# Editing a minibinder against a MerR family regulator

The target is a MerR family transcriptional regulator from the Terrabacteria group.

Target sequence: MGLFNKGEDVPRYVISVAARLVGTTPHKLRAYERAGLISPARTEGNIRLYSDRDIQRLRRINALTQRGVNLAGVKLILEMEEKRGGR

Starting minibinder: SEVEEALFYVKIEGMVLVHELAKKGSVSPEDLARFERAVREALRKAEEAGLAHVDAEAFIREVESHLPEGTKEAARRIVNLTLDLIDRVRQ

Modelled complex:
């Protein structure tokens, strides 16, 4: 870790804004979370907040599903990237 | 940036190939062509931006050499090759 390089992990976006940034619907974002593909931060009032890193991951998930990769396949792909040192 | 957006599509099209290999043991010609176009476009933009000078055709030939295997190991090699390419451009 070393030096401060933090801004991508700061929770920033409520679900409606995150959906717009990703190009999808809040419904799909909740489905991705239920499938274990994303885990956004929550406020004390239980409101989801997405970071810039979450947005990057969600864009990847959404693009793969639009190309016909099912959610199980997406999960496998993301796990393979993480073992390689993914982003 | 334009380079980062292009690299995003290289990653996506590469992962589509990986999914097809893992599921079917082969890739469709259309999906391979999409990946190849994404790679050429990203490397062209990286060169224009002064970020990297990578031989796109050599990279594509290396990816293609793993396709006949149709195995999970081939799929992992393609993931690694694609991520290595992205890292080289981002340097």
């Amino acid at each position: 870790m070393g030096l401060f390089n933090k801004g991508e992990d700061v929770p920033r976006y409520v679900i409606s804004v995150a959906a717009r940034l990703v190009g999808t619907t809040p419904h799909k974002l909740r489905a991705y979370e239920r499938a274990g593909l994303i885990s956004p931060a929550r406020t004390e009032g239980n409101i989801r907040l997405y970071s810039d890193r979450d947005i990057q991951r969600l864009r990847r998930i959404n693009a793969l599903t639009q190309r016909g990769v099912n959610l199980a396949g997406v999960k496998l792909i993301l796990e393979m990237e993480e073992k390689r040192g993914g982003r | 940036s334009e380079v980062e957006e292009a690299l995003f599509y290289v990653k996506i099209e590469g992962m589509v190939l990986v999914h097809e290999l893992a599921k079917k043991g082969s890739v469709s010609p259309e999906d391979l062509a999409r990946f190849e176009r994404a790679v050429r476009e990203a490397l062209r933009k990286a060169e224009e931006a002064g970020l990297a000078h990578v031989d796109a055709e050599a990279f594509i030939r290396e990816v293609e050499s793993h396709l006949p295997e149709g195995t999970k190991e081939a799929a992992r090699r393609i993931v690694n090759l694609t991520l290595d390419l992205i890292d080289r451009v981002r340097q």

All structures and binding effects described here are computed, not measured.

## The target's R67 and its nonpolar neighbours

Q: The binder's R34, in helix 2, rests against the target's R67, bringing two positive charges together. What does R34E do?

A: Predicted binding is weaker, and the variant has no reliable placement on the target. Its contacts therefore cannot explain the result, though another acid may clash electrostatically with the binder's nearby D31 and E13.

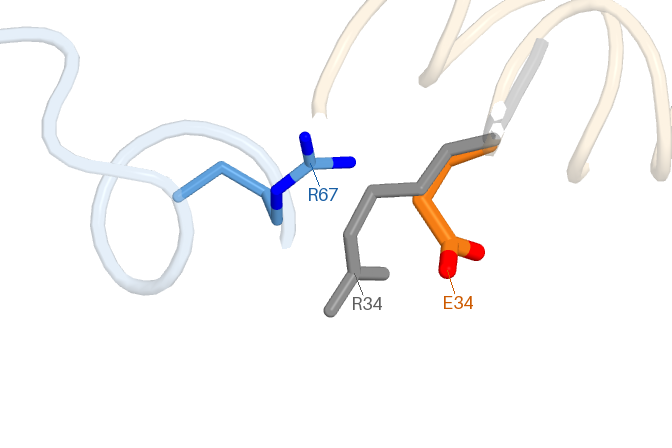
R34E beside the target's R67, with the old side chain gray, the new one orange and target residues blue. The close-ups each come from a single predicted structure, whose polar contacts are dashed; a bond that most other predictions lack is treated as absent in the text.

Q: H19, in binder helix 1, lies against the target's nonpolar V69 and I77. How does H19I fare?

A: The modelled interface deteriorates sharply, leaving no trustworthy bound arrangement. Isoleucine is hydrophobic, but it may lack the reach and flat shape of a ring.

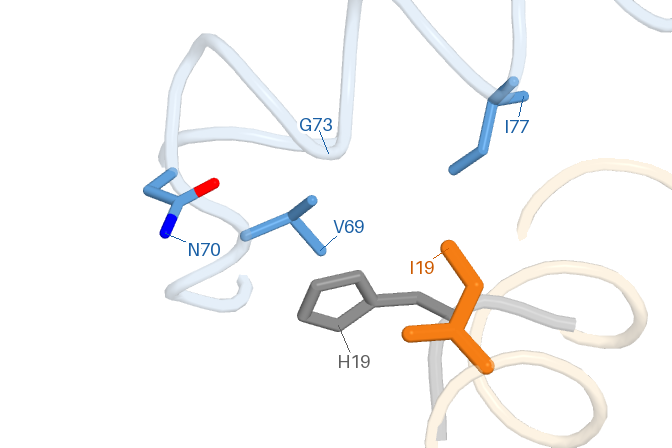
H19I with the target's V69, N70, G73 and I77.

Q: The binder's V16, also in helix 1, touches the target's R67. What follows from V16F?

A: Predicted affinity decreases, and the binder's position becomes uncertain. Phenylalanine is probably too bulky for the space valine occupies.

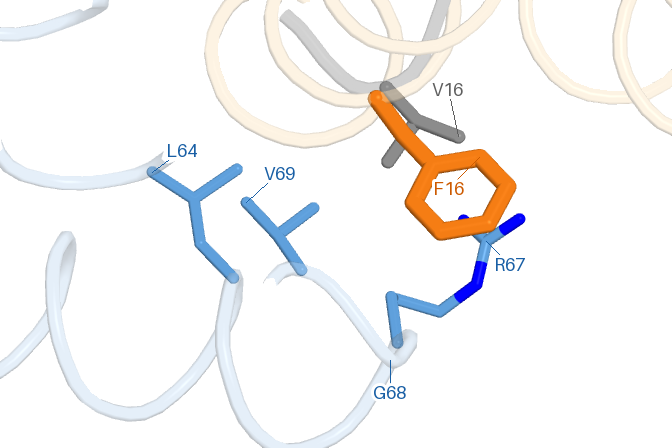
V16F overlaid on the earlier pose, with target residues L64, R67, G68 and V69.

Q: One turn away, the binder's I12 nestles against the target's R60, A63 and L64. Does I12L matter?

A: It is predicted to diminish binding, and no dependable complex emerges. The two side chains are the same size, so the position of the branch may be what counts.

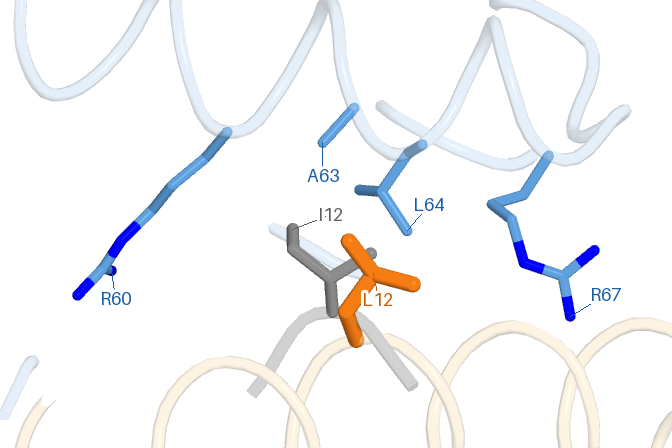
I12L among the target's R60, A63, L64 and R67.

## Charges facing the target's R67 and R59

Q: E13, in binder helix 1, forms a salt bridge with the target's R67. What happens with E13Q?

A: The modelled interaction gets much weaker, with no convincing docked position. Glutamine keeps roughly the same shape without the charge, which suggests that the charge is important here.

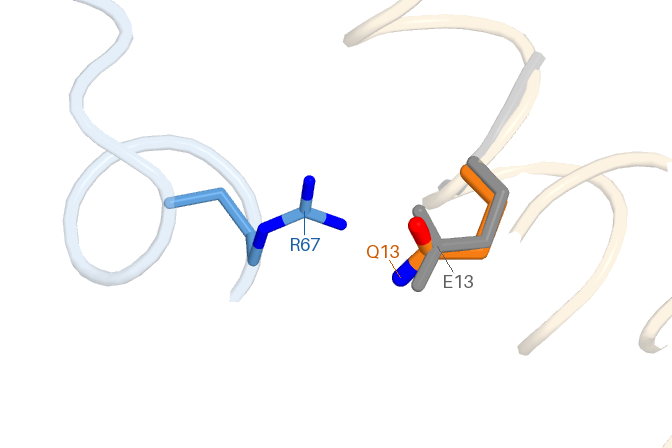
E13Q overlaid on the earlier pose, beside the target's R67.

Q: Near the start of helix 1, the binder's E5 makes a salt bridge with the target's R59. What is the effect of E5V?

A: Predicted affinity decreases steeply, and the binding geometry is unresolved. Valine cannot pair with arginine's charge, a likely cause of the loss.

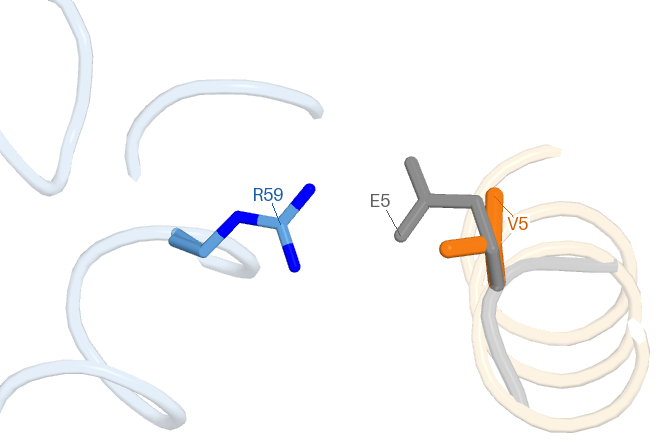
E5V overlaid on the earlier pose, beside the target's R59.

Q: The binder's R34 still sits against the like-charged R67 of the target. How does R34L compare?

A: Predicted binding is about the same, so the edit is not kept. L34 only grazes R67, while the binder's V79 gains contact with the target's M80 and its D87 forms a salt bridge with the target's R84. Arginine seems dispensable here, so R34E probably suffers from the acid it adds.

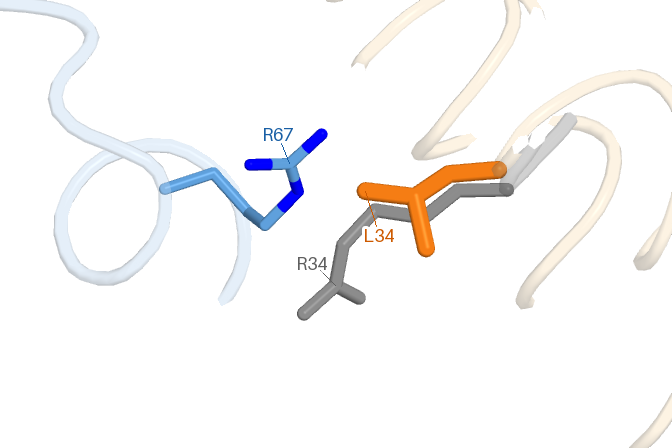
R34L next to the target's R67.

Q: D31, in binder helix 2, also forms a salt bridge with the target's R67. What does D31Y bring?

A: The modelled interface deteriorates, and no clear binding mode remains. An aromatic ring can stack on arginine, but here that apparently does not replace a charge pair.

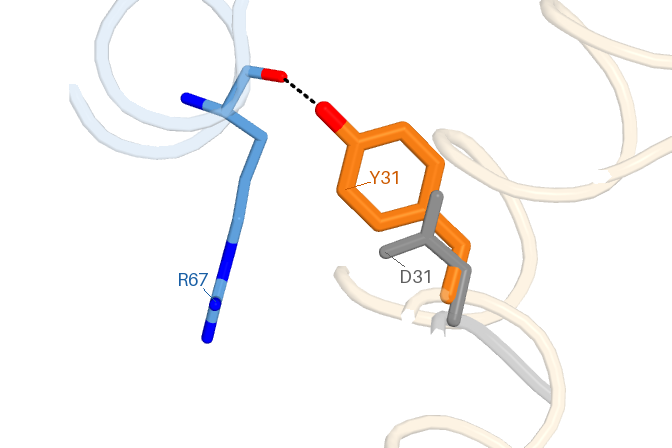
D31Y next to the target's R67.

Q: E5I puts isoleucine in place of the binder glutamate that pairs with the target's R59. What results?

A: Predicted binding is far weaker, with the binder's placement in doubt. As with valine, a branched nonpolar side chain seems a poor substitute for the acid.

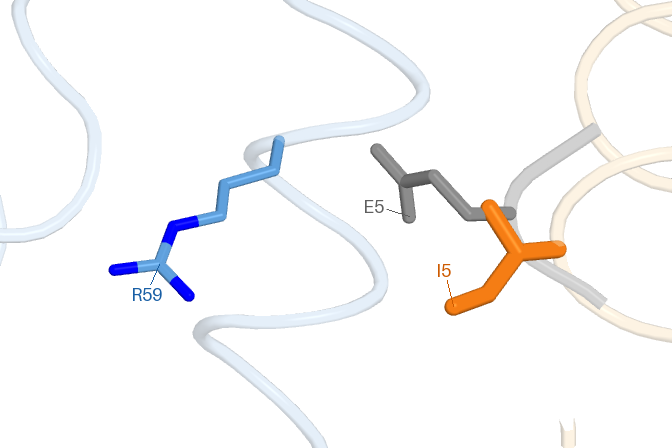
E5I with the target's R59.

Q: The binder's E13 bridges to the target's R67 from within helix 1. How does E13P turn out?

A: It is predicted to diminish binding greatly and yields no credible complex. Proline removes the charge, as glutamine does, and may also distort the helix.

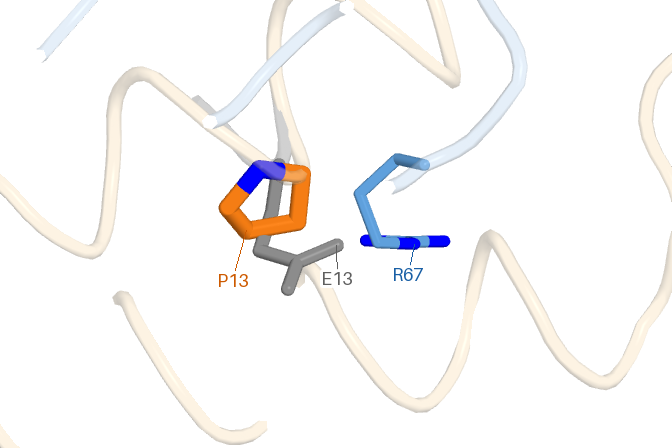
E13P overlaid on the earlier pose, with the target's R67.

Q: D31F replaces the binder aspartate paired with the target's R67. What is the outcome?

A: The modelled interaction gets weaker, and the bound arrangement is uncertain. Both rings tried here fall short, pointing to the lost salt bridge or the added bulk.

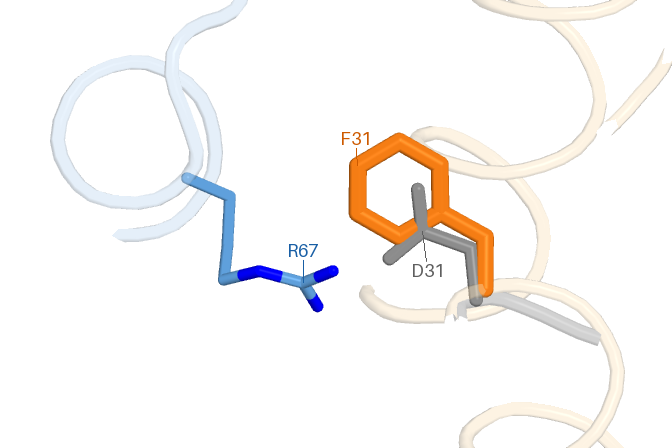
D31F overlaid on the earlier pose, with the target's R67.

## Binder helix 4 and the target's tail

Q: The starting sequence is still the best design so far. Its D84, in helix 4, forms a salt bridge with the target's R84. What does D84G do?

A: The modelled interface improves greatly, and this variant becomes the best design so far. G84 hardly reaches the target's R84, while the binder's L83 gains contact with the target's E81. Removing the side chain may let helix 4 settle more favorably against the target, outweighing the lost bridge.

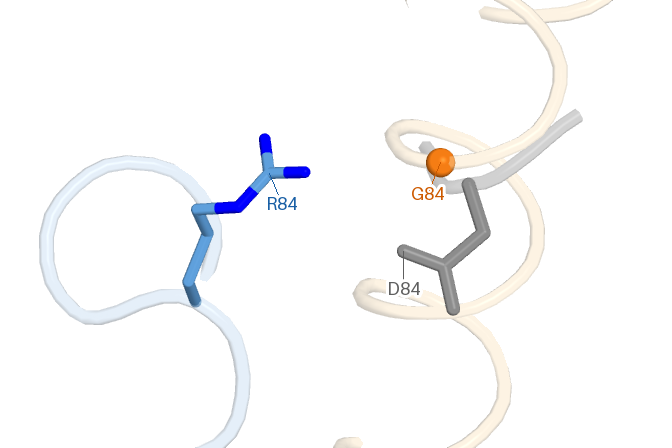
The binder's D84G edit beside the target's R84.

## The contact face of binder helix 1

Q: With D84G in place, the binder's H19 touches the target's V69 and I77. What comes of H19Y?

A: Predicted affinity increases, and the edit is carried forward. Y19 keeps both contacts and adds the target's G73, although a salt bridge between the binder's K11 and the target's E81 is lost. A larger ring can plausibly lie over the surface that glycine leaves open, consistent with H19I suffering for lack of a ring.

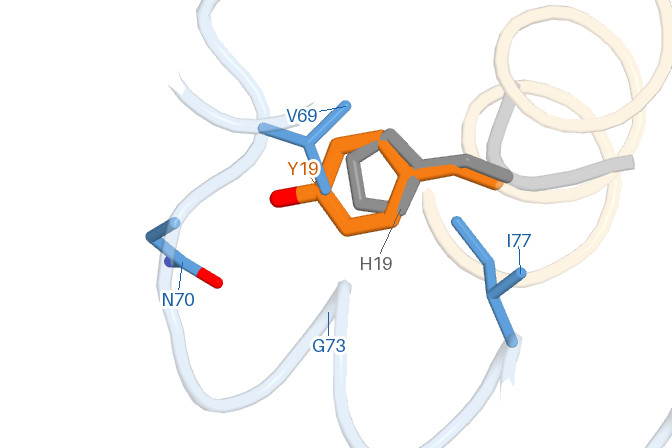
H19Y with the target's V69, N70, G73 and I77.

Q: In D84G+H19Y, the binder's K11 lies near another positive charge, the target's R60. How does K11H fare?

A: It is predicted to boost binding and joins the best design so far. H11 rests on R60 and hydrogen-bonds to the target's E81, which the binder's V79 now also touches. Being mostly neutral, histidine probably eases the repulsion while still offering E81 a polar partner.

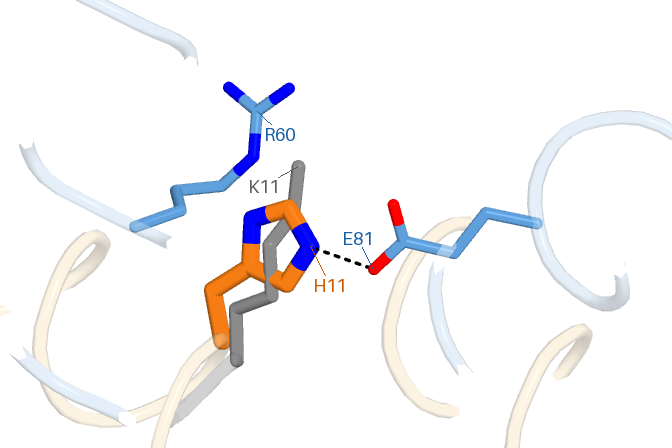
K11H with the target's R60 and E81.

Q: In D84G+H19Y+K11H, the binder's V16 leans on the target's R67. Does V16T make a difference?

A: The modelled interaction is essentially unchanged, and valine stays. T16 only brushes the target's L64 and R67. Given the result with phenylalanine, small size may matter more here than close packing.

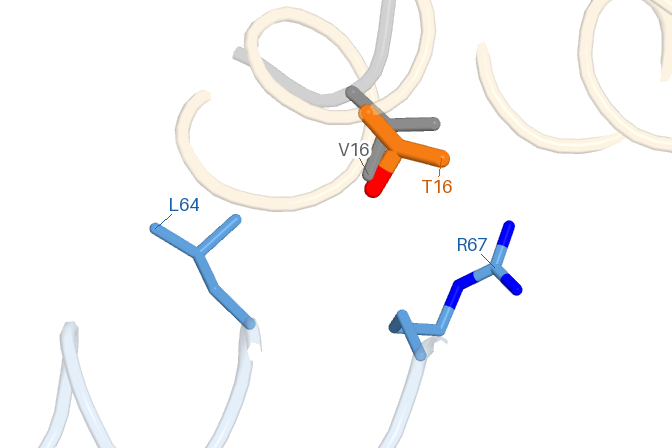
V16T near the target's L64 and R67.

Q: The binder's I12 contacts the target's R60, A63 and L64. What happens with I12V?

A: Predicted affinity holds about level, so isoleucine is retained. Of those contacts, V12 keeps only A63. Valine, unlike leucine, shares isoleucine's branch next to the backbone, which may explain the tolerance, though leucine is tested only in the starting design.

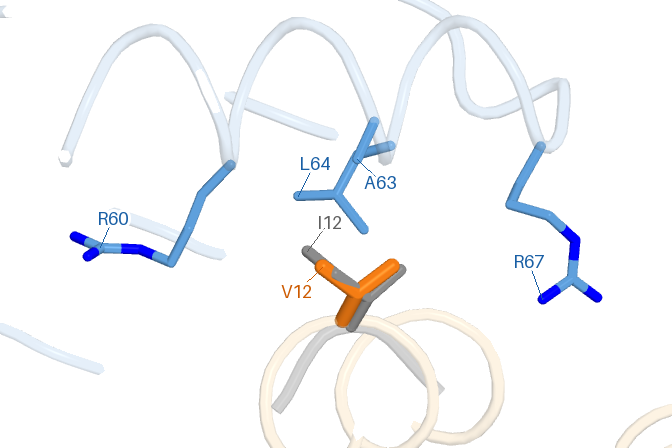
I12V among the target's R60, A63, L64 and R67.

## Other positions on binder helices 4 and 2

Q: R76, in binder helix 4, makes only glancing contact with the target's M80. What does R76K change?

A: Predicted binding stays much the same, and the edit is set aside. K76 sits more fully against M80, but that extra contact apparently adds little.

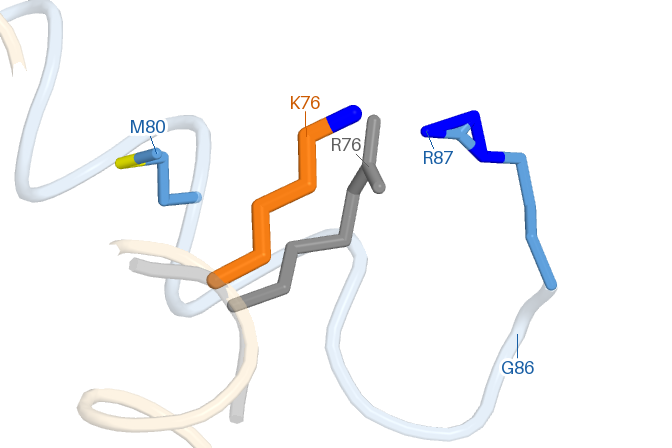
R76K with the target's M80, G86 and R87.

Q: E47, in binder helix 2, has no consistent contact with the target. What is the effect of E47D?

A: The modelled interface is about as good as before, and glutamate remains. D47 has no regular target partner either, which probably explains why shortening the acid matters little.

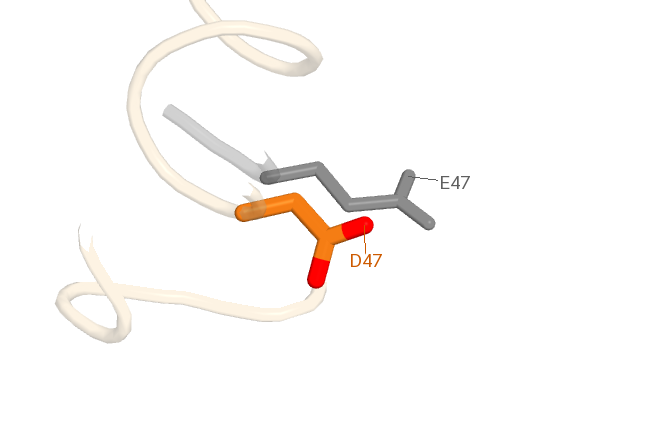
E47D, with no target residue close enough to draw.

## The interface as a whole

The best design overall is D84G+H19Y+K11H. Its predicted binding is far stronger than that of the starting design, and its interface is modelled with confidence.

Final sequence: SEVEEALFYVHIEGMVLVYELAKKGSVSPEDLARFERAVREALRKAEEAGLAHVDAEAFIREVESHLPEGTKEAARRIVNLTLGLIDRVRQ

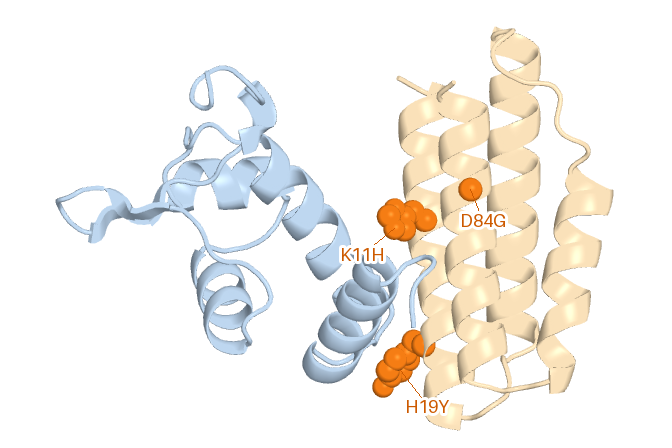
The final complex, with the target pale blue, the binder pale orange and the side chains that differ from the start as orange spheres.

The predictions favor a largely nonpolar face on binder helix 1. F8 and I12 cover the target's surface around R60 and A63, M15 meets its I77 and E81, and V18 meets its M80. Binder position 19 does best with tyrosine over the target's V69 and G73, and position 11 prefers histidine to lysine between the target's R60 and E81. Isoleucine or valine suits position 12, and a small side chain suits position 16.

Around that face, the models favor acids at binder positions 13 and 31 to hold the target's R67. Glutamate at position 5 also looks worth keeping, although its salt bridge is not among the final contacts. Helix 4 does better with glycine than aspartate at position 84. There, the binder's V79 and L83 pack along the target's M80, E81 and R84, while its E73 and D87 pair with the target's R87 and R84, respectively.

On the binder, the predictions argue against removing the acids at 5, 13 or 31, adding glutamate at 34, or placing leucine at 12, a bulky ring at 16 or isoleucine at 19.